An arginine on a helical stretch of the target offers a binder two things at once: a charged tip to pair with and a long hydrocarbon stem to lean against. The target is an Acb2/Tad1 hairpin domain-containing protein from a Myxococcales bacterium, possibly just one domain of it.

Target sequence: MSITKDDLQNRFAYHKPPNDEVALRHQSIRDACHTAARTIVIDTPQGREQALAITKLEEAMFWANAAIARKTAE

The starting design, a 72-residue minibinder: MSKKSRRKILKVAAQGAAEAWSEAAKILKESDESDTVKRLRVIIVVAKAINKVLDTVLEELEKEEEEEEEDD

The predicted pose of the binder on its target:
């Protein structure tokens, strides 16, 4: 497998969302995940399980945003 | 949690609710964007107000830990 210039452009270059709705959907997801993360930190003891829960929440945010980006490429 | 901390949290919640109401009303009344975009903007306004309250709760809890450490 070779990494091409186009591959790097797709992975690392600046992408401006195509319209305000897409940006707002990303922001809404991020804000919802941030609220959940804050609640977890407030309501659970510090430790390994809490840290893992935050990590899994970040992963959920990533996949939700990827789903939005995939849909808008249609 | 102290009486001062609870009062600060309530003040932030009241201010956030007032700001969210004012901004949401502005979006719904003045924007000519689609209903979907308006809904998303209003949801984000409400979420930000909630997050301010939660940030304040976290700040007050962190202050309690620092004060306990200073007693040592």
């Amino acid at each position: 497998m070779s990494i091409t210039k186009d591959d790097l452009q797709n992975r690392f270059a600046y992408h401006k969302p195509p319209n305000d709705e897409v940006a707002l959907r990303h922001q809404s997801i991020r804000d919802a995940c941030h609220t959940a993360a804050r609640t977890i930190v407030i309501d659970t003891p510090q430790g390994r399980e809490q840290a893992l829960a935050i990590t899994k929440l970040e992963e959920a945010m990533f996949w939700a945003n990827a789903a939005i980006a995939r849909k808008t490429a249609e | 949690m102290s009486k001062k901390s609870r009062r600060k949290i309530l003040k932030v919640a009241a201010q956030g609710a007032a700001e969210a109401w004012s901004e949401a009303a502005k979006i719904l009344k003045e924007s000519d964007e689609s209903d979907t975009v308006k809904r998303l903007r209003v949801i984000i306004v409400v979420a930000k107000a909630i997050n301010k309250v939660l940030d304040t709760v976290l700040e007050e809890l962190e202050k309690e830990e620092e004060e306990e450490e200073e007693d040592d």

Every structure and outcome here is computed, and none comes from a laboratory measurement.

That arginine is the target's Arg38, which starts out in a salt bridge with binder Asp55. The binder's second helix lies along the target from its Glu21 to its Ile42. Each candidate makes one swap in the binder and is compared with the parent, the best design so far.

## Candidate 1: position 33

Problem: Which way does predicted affinity move with tyrosine in place of Glu33, in a binder loop?

Solution: Upward. Glutamate sits near the similarly charged target Asp20, whereas tyrosine rests against target Asn19. Relief of repulsion and the new packing may both help. This candidate becomes the parent.

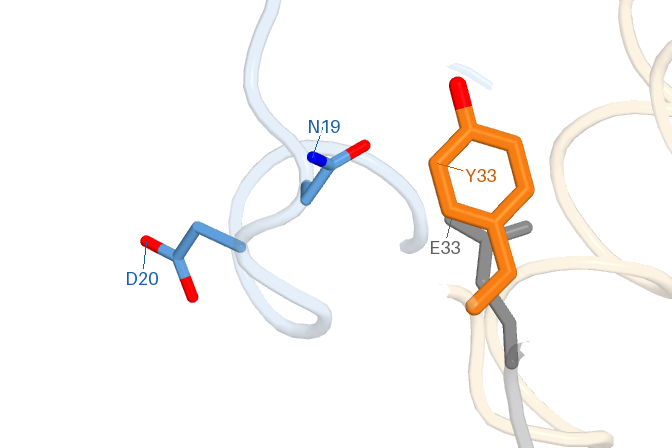
Tyrosine (orange) in place of Glu33 (gray), with target Asn19 and Asp20 (blue). Throughout, dashed lines are the polar contacts of just the one model drawn; only those that persist from model to model count as bonds in the text.

## Candidate 2: position 33

Problem: What is the predicted effect on binding of glycine in place of Tyr33?

Solution: Negative. The packing on target Asn19 goes, and nothing lasting replaces it. Glycine is also uncharged, so the ring itself, or a less flexible loop, probably matters. Tyr33 stays.

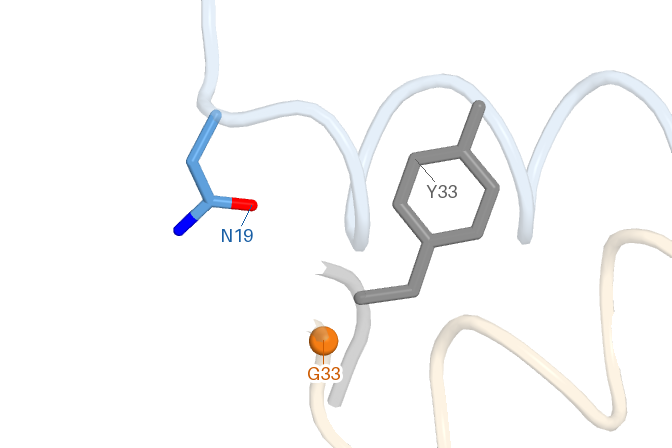
Glycine in place of Tyr33, with target Asn19.

## Candidate 3: position 44

Problem: With arginine in place of Ile44, in the second helix, is binding expected to be better or worse than the parent's?

Solution: Far worse. Isoleucine nestles against target Leu24, Gln27 and Ser28; with arginine, the binder cannot be placed reliably. A long, charged side chain presumably fits this close-packed spot poorly. Ile44 stays.

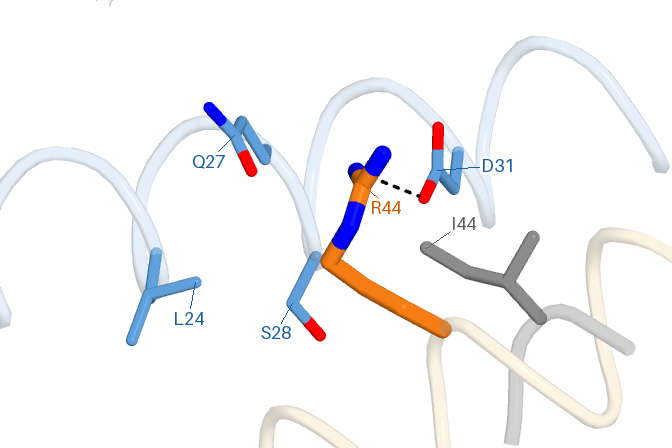
Arginine in place of Ile44, with target Leu24, Gln27, Ser28 and Asp31.

## Candidate 4: position 61

Problem: Where does arginine in place of Leu61, further along that helix, send the computed affinity?

Solution: Upward. Leucine only grazes target Ile42, while arginine packs against it and hydrogen-bonds to its backbone. Greater reach and a tip that donates hydrogen bonds seem to suit this spot. Arg61 joins Tyr33 in the parent.

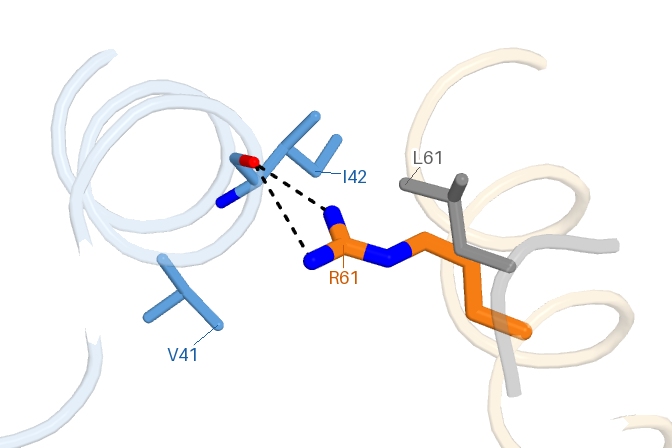
Arginine in place of Leu61, with target Val41 and Ile42.

## Candidate 5: position 61

Problem: What is the effect of serine in place of Arg61 on modelled binding?

Solution: Negative. Both the packing and the hydrogen bond with target Ile42 disappear. Serine can donate a hydrogen bond too, but is probably too short to deliver it. Arg61 stays.

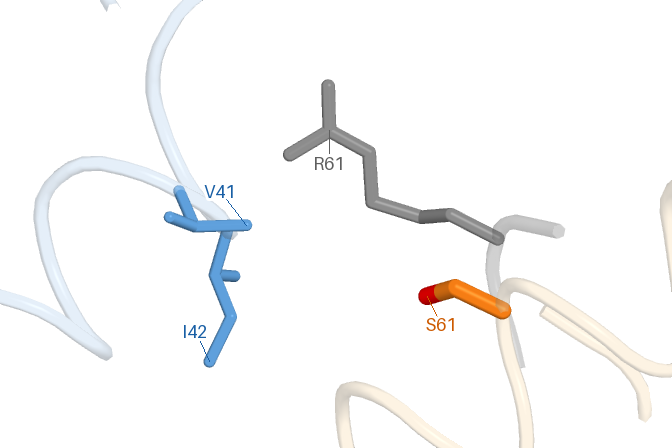
Serine in place of Arg61, with target Val41 and Ile42.

## Candidate 6: position 29

Problem: Does alanine in place of Lys29, in the first helix, make predicted binding better or worse?

Solution: Neither; it is about the same. Neither side chain keeps in contact with the target, so there seems little to gain or lose. The parent stands.

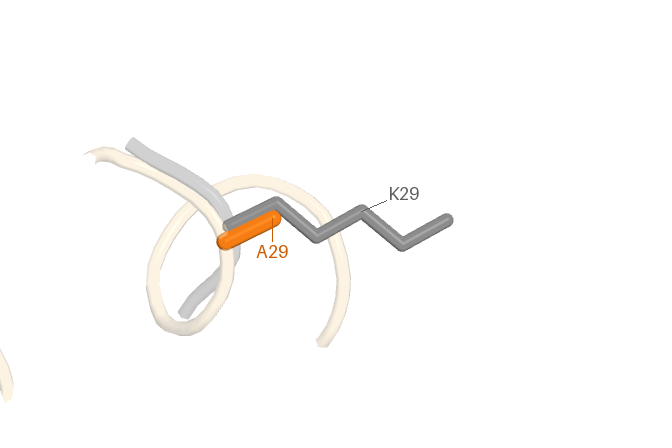
Alanine in place of Lys29, with no target residue near enough to draw.

## Candidate 7: position 48

Problem: In which direction does predicted affinity go with arginine in place of Lys48, in the second helix?

Solution: Nowhere much. Lysine just brushes target Asp31, whereas arginine forms a salt bridge with it and leans on target Gln27. The contacts look richer and do not explain the level result. Lys48 stays.

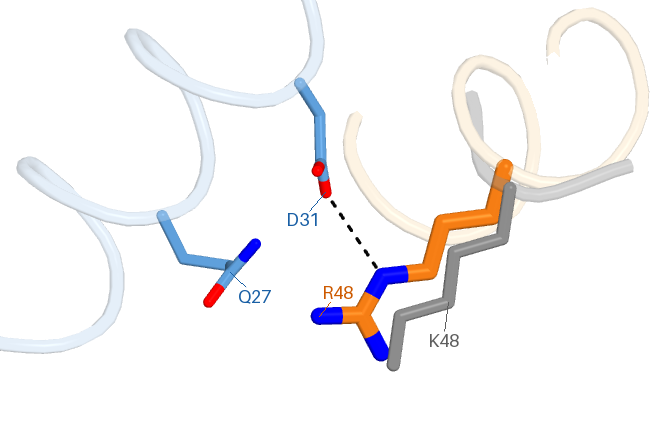
Arginine in place of Lys48, with target Gln27 and Asp31.

## Candidate 8: position 41

Problem: What effect does glutamine in place of Arg41, early in the second helix, have on computed binding?

Solution: A negative one. Glutamine keeps the packing on target Leu24 and the hydrogen bond to the backbone of target Pro18, but loses the one to target Asn19. Binder Tyr33 picks up packing on that asparagine, apparently too little to offset the lost bond or charge. Arg41 stays.

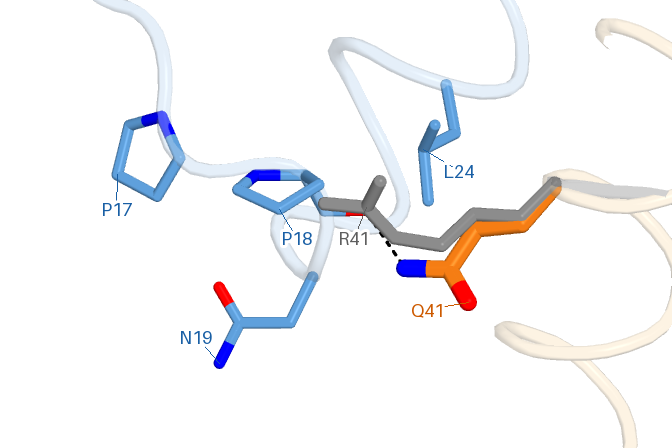
Glutamine in place of Arg41, with target Pro17, Pro18, Asn19 and Leu24.

## Candidate 9: position 44

Problem: Should we expect better or worse binding with asparagine in place of Ile44?

Solution: Far worse. Isoleucine's fit against target Leu24, Gln27 and Ser28 gives way to a complex with no dependable arrangement. Asparagine is compact and neutral, so this and the arginine result together suggest that polarity is unwelcome here. The parent is unchanged.

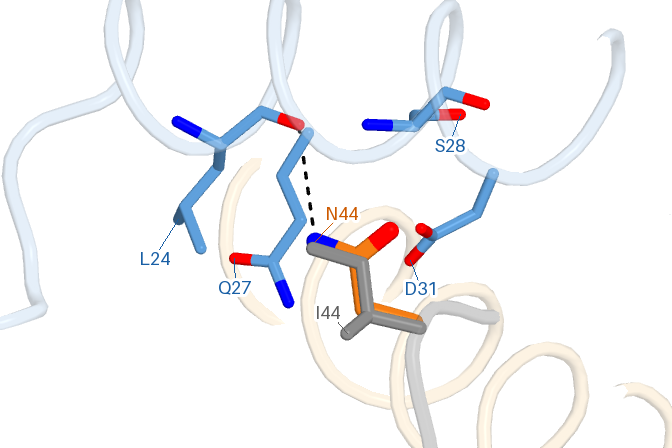
Asparagine in place of Ile44, with target Leu24, Gln27, Ser28 and Asp31.

## Candidate 10: position 47

Problem: Which way does modelled affinity shift with leucine in place of Ala47, in the second helix?

Solution: Upward. Alanine scarcely reaches target Asp31 and Thr35, while leucine settles against target Asp31 and Ala32. The larger nonpolar side chain probably fills a gap between the helices. Leu47 is carried forward.

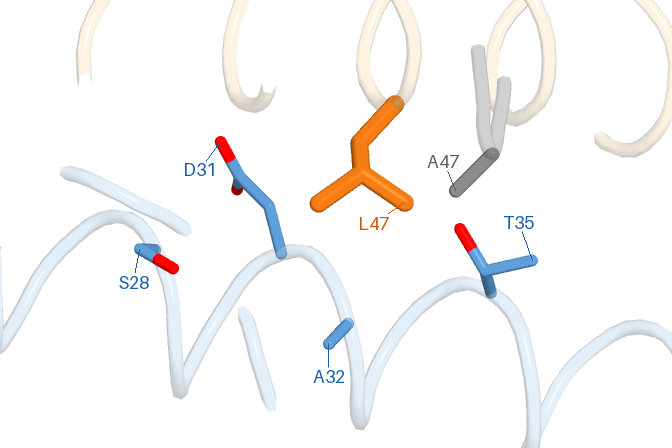
Leucine in place of Ala47, with target Ser28, Asp31, Ala32 and Thr35.

## Candidate 11: position 68

Problem: What is the predicted effect on binding of alanine in place of Glu68, late in the second helix?

Solution: Neutral. Neither residue engages the target steadily, so this charge appears dispensable. The swap is not kept.

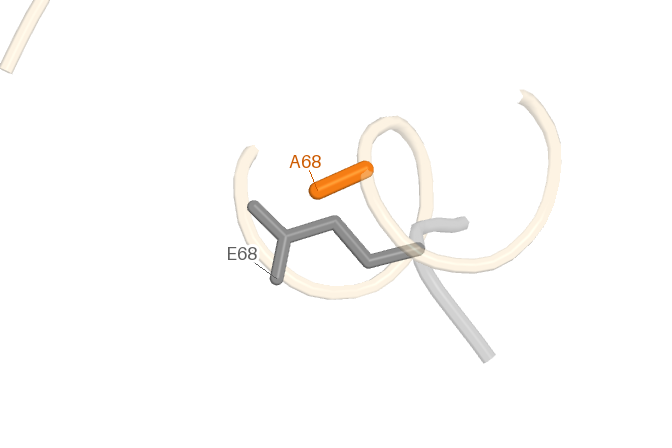
Alanine in place of Glu68, with no target residue close enough to show.

## Candidate 12: position 71

Problem: Is computed binding better or worse with asparagine in place of Asp71, in the binder's tail?

Solution: It is about the same. Acid and amide alike make no lasting contact with the target, which likely explains the indifference. The parent stands.

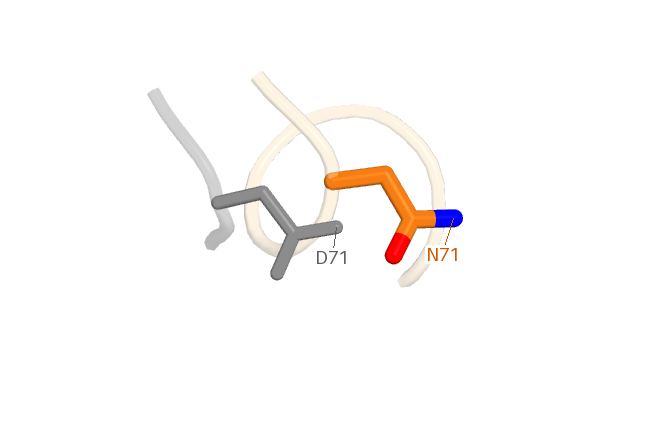
Asparagine in place of Asp71, with the old binder laid onto the new pose and no target residue near enough to draw.

## Candidate 13: position 44

Problem: Where does predicted affinity go with leucine in place of Ile44?

Solution: Downward. Leucine still meets target Gln27 and Ser28 but trades target Leu24 for Asp31. Binder Asn51 also loses its hydrogen bonds to the backbone of target Asp31 and Thr35. The drop is smaller than with the polar swaps, suggesting that nonpolar character helps but branching matters too. Ile44 stays.

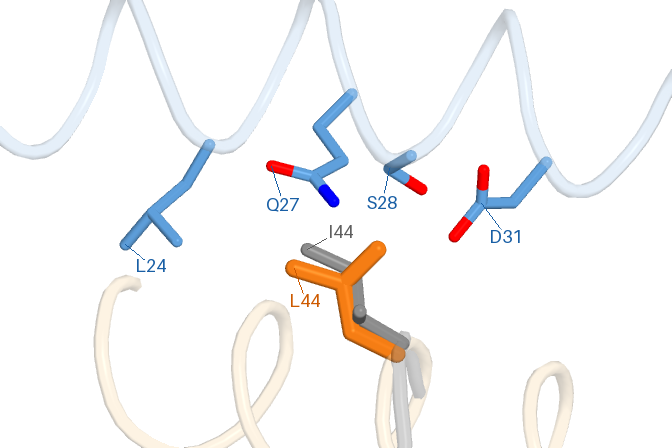
Leucine in place of Ile44, with target Leu24, Gln27, Ser28 and Asp31.

## Candidate 14: position 57

Problem: What is the modelled effect on binding of methionine in place of Val57, in the second helix?

Solution: Negative. Both side chains rest on target Ile42, but binder Arg61 loses its hydrogen bond to that residue's backbone. The longer methionine may disturb the arginine, one helical turn away. Val57 stays.

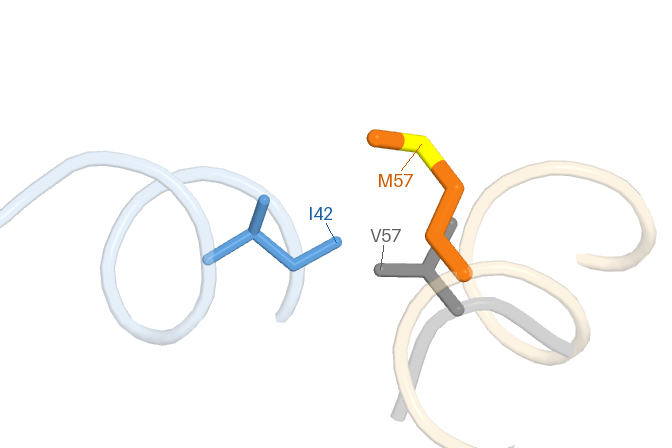
Methionine in place of Val57, with target Ile42.

## Candidate 15: position 51

Problem: With arginine in place of Asn51, midway along the second helix, is predicted binding better or worse?

Solution: Far worse. Asparagine packs against target Thr35 and hydrogen-bonds to its side chain and to the backbone of target Asp31 and Thr35. Arginine instead lies against target His34. Binder Ile50 gains contact with target Thr35, but binder Leu54 loses it, and binder Ile44 parts from target Leu24. The extra bulk seems to unsettle the surrounding interface. Asn51 stays.

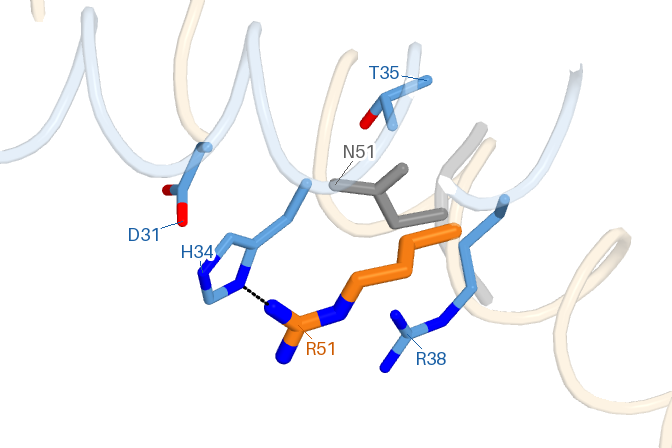
Arginine in place of Asn51, with target Asp31, His34, Thr35 and Arg38.

## Candidate 16: position 65

Problem: Which way does computed affinity move with alanine in place of Glu65, late in the second helix?

Solution: It stays about level. Glutamate only skims target Ser2, and alanine holds no contact, so that touch probably contributes little. The parent is unchanged.

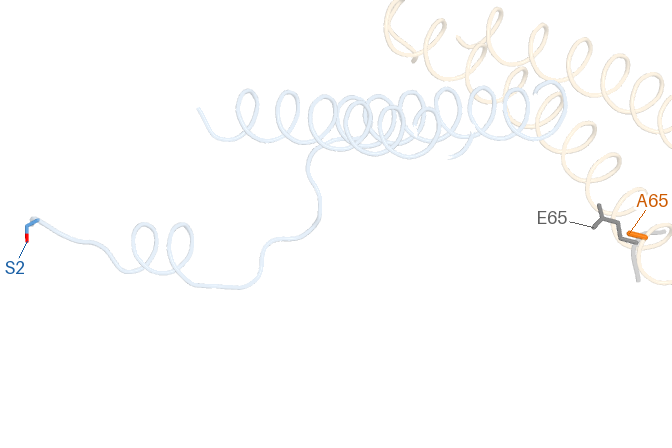
Alanine in place of Glu65, with target Ser2.

## Candidate 17: position 47

Problem: What is the expected effect on binding of glycine in place of Leu47?

Solution: Strongly negative. Packing against target Asp31 and Ala32 dwindles to a faint touch on target Thr35, and binder Asn51 loses its hydrogen bonds to the target backbone. Glycine probably reopens the gap, and may also loosen the helix. Leu47 stays.

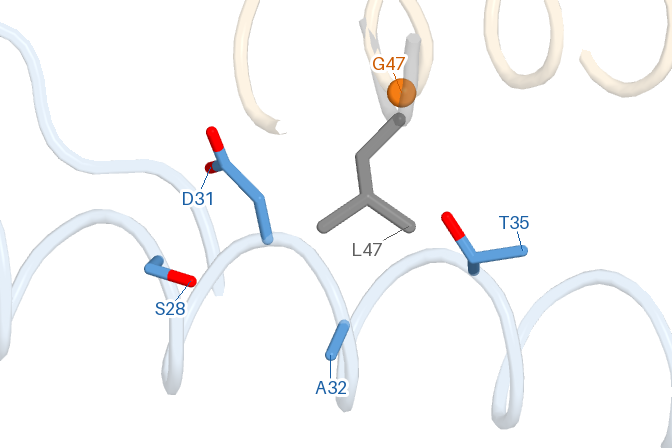
Glycine in place of Leu47, with target Ser28, Asp31, Ala32 and Thr35.

## What the predictions favor

The best design is candidate 10, with tyrosine in place of Glu33, leucine in place of Ala47 and arginine in place of Leu61. It is predicted to bind far better than the start, with moderate confidence in the modelled interface.

Final sequence: MSKKSRRKILKVAAQGAAEAWSEAAKILKESDYSDTVKRLRVIIVVLKAINKVLDTVLEEREKEEEEEEEDD

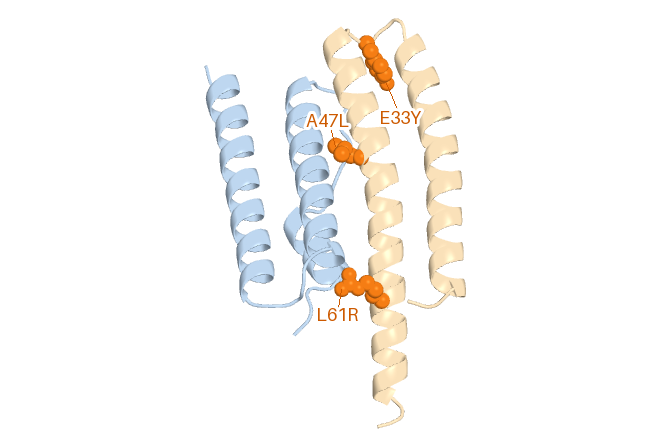
The whole final complex, with the target pale blue, the binder pale orange and side chains that differ from the start as orange spheres.

The predictions favor a nonpolar stripe along the binder's second helix: isoleucine at 44 against target Leu24, Gln27 and Ser28, leucine at 47 against target Asp31 and Ala32, and compact valine at 57 against target Ile42. Binder Leu40, Leu54 and Leu58 extend the stripe, and binder Asp55 pairs with target Arg38, though no swap tests these.

Among the binder's polar positions, they favor a small asparagine at 51, hydrogen-bonded to target Asp31 and Thr35, and a long arginine at 61 that reaches the backbone of target Val41 and Ile42. Binder Arg41 and Tyr33 are also preferred, although their contacts with target Asn19 do not persist in the final model. The swaps tried at binder positions 29, 48, 65, 68 and 71 make little difference.

The predictions argue against shortening binder residues 33, 41 or 61, lengthening 57 or changing the branching at 44, and most strongly against polar side chains at 44, glycine at 47 and a bulky arginine at 51.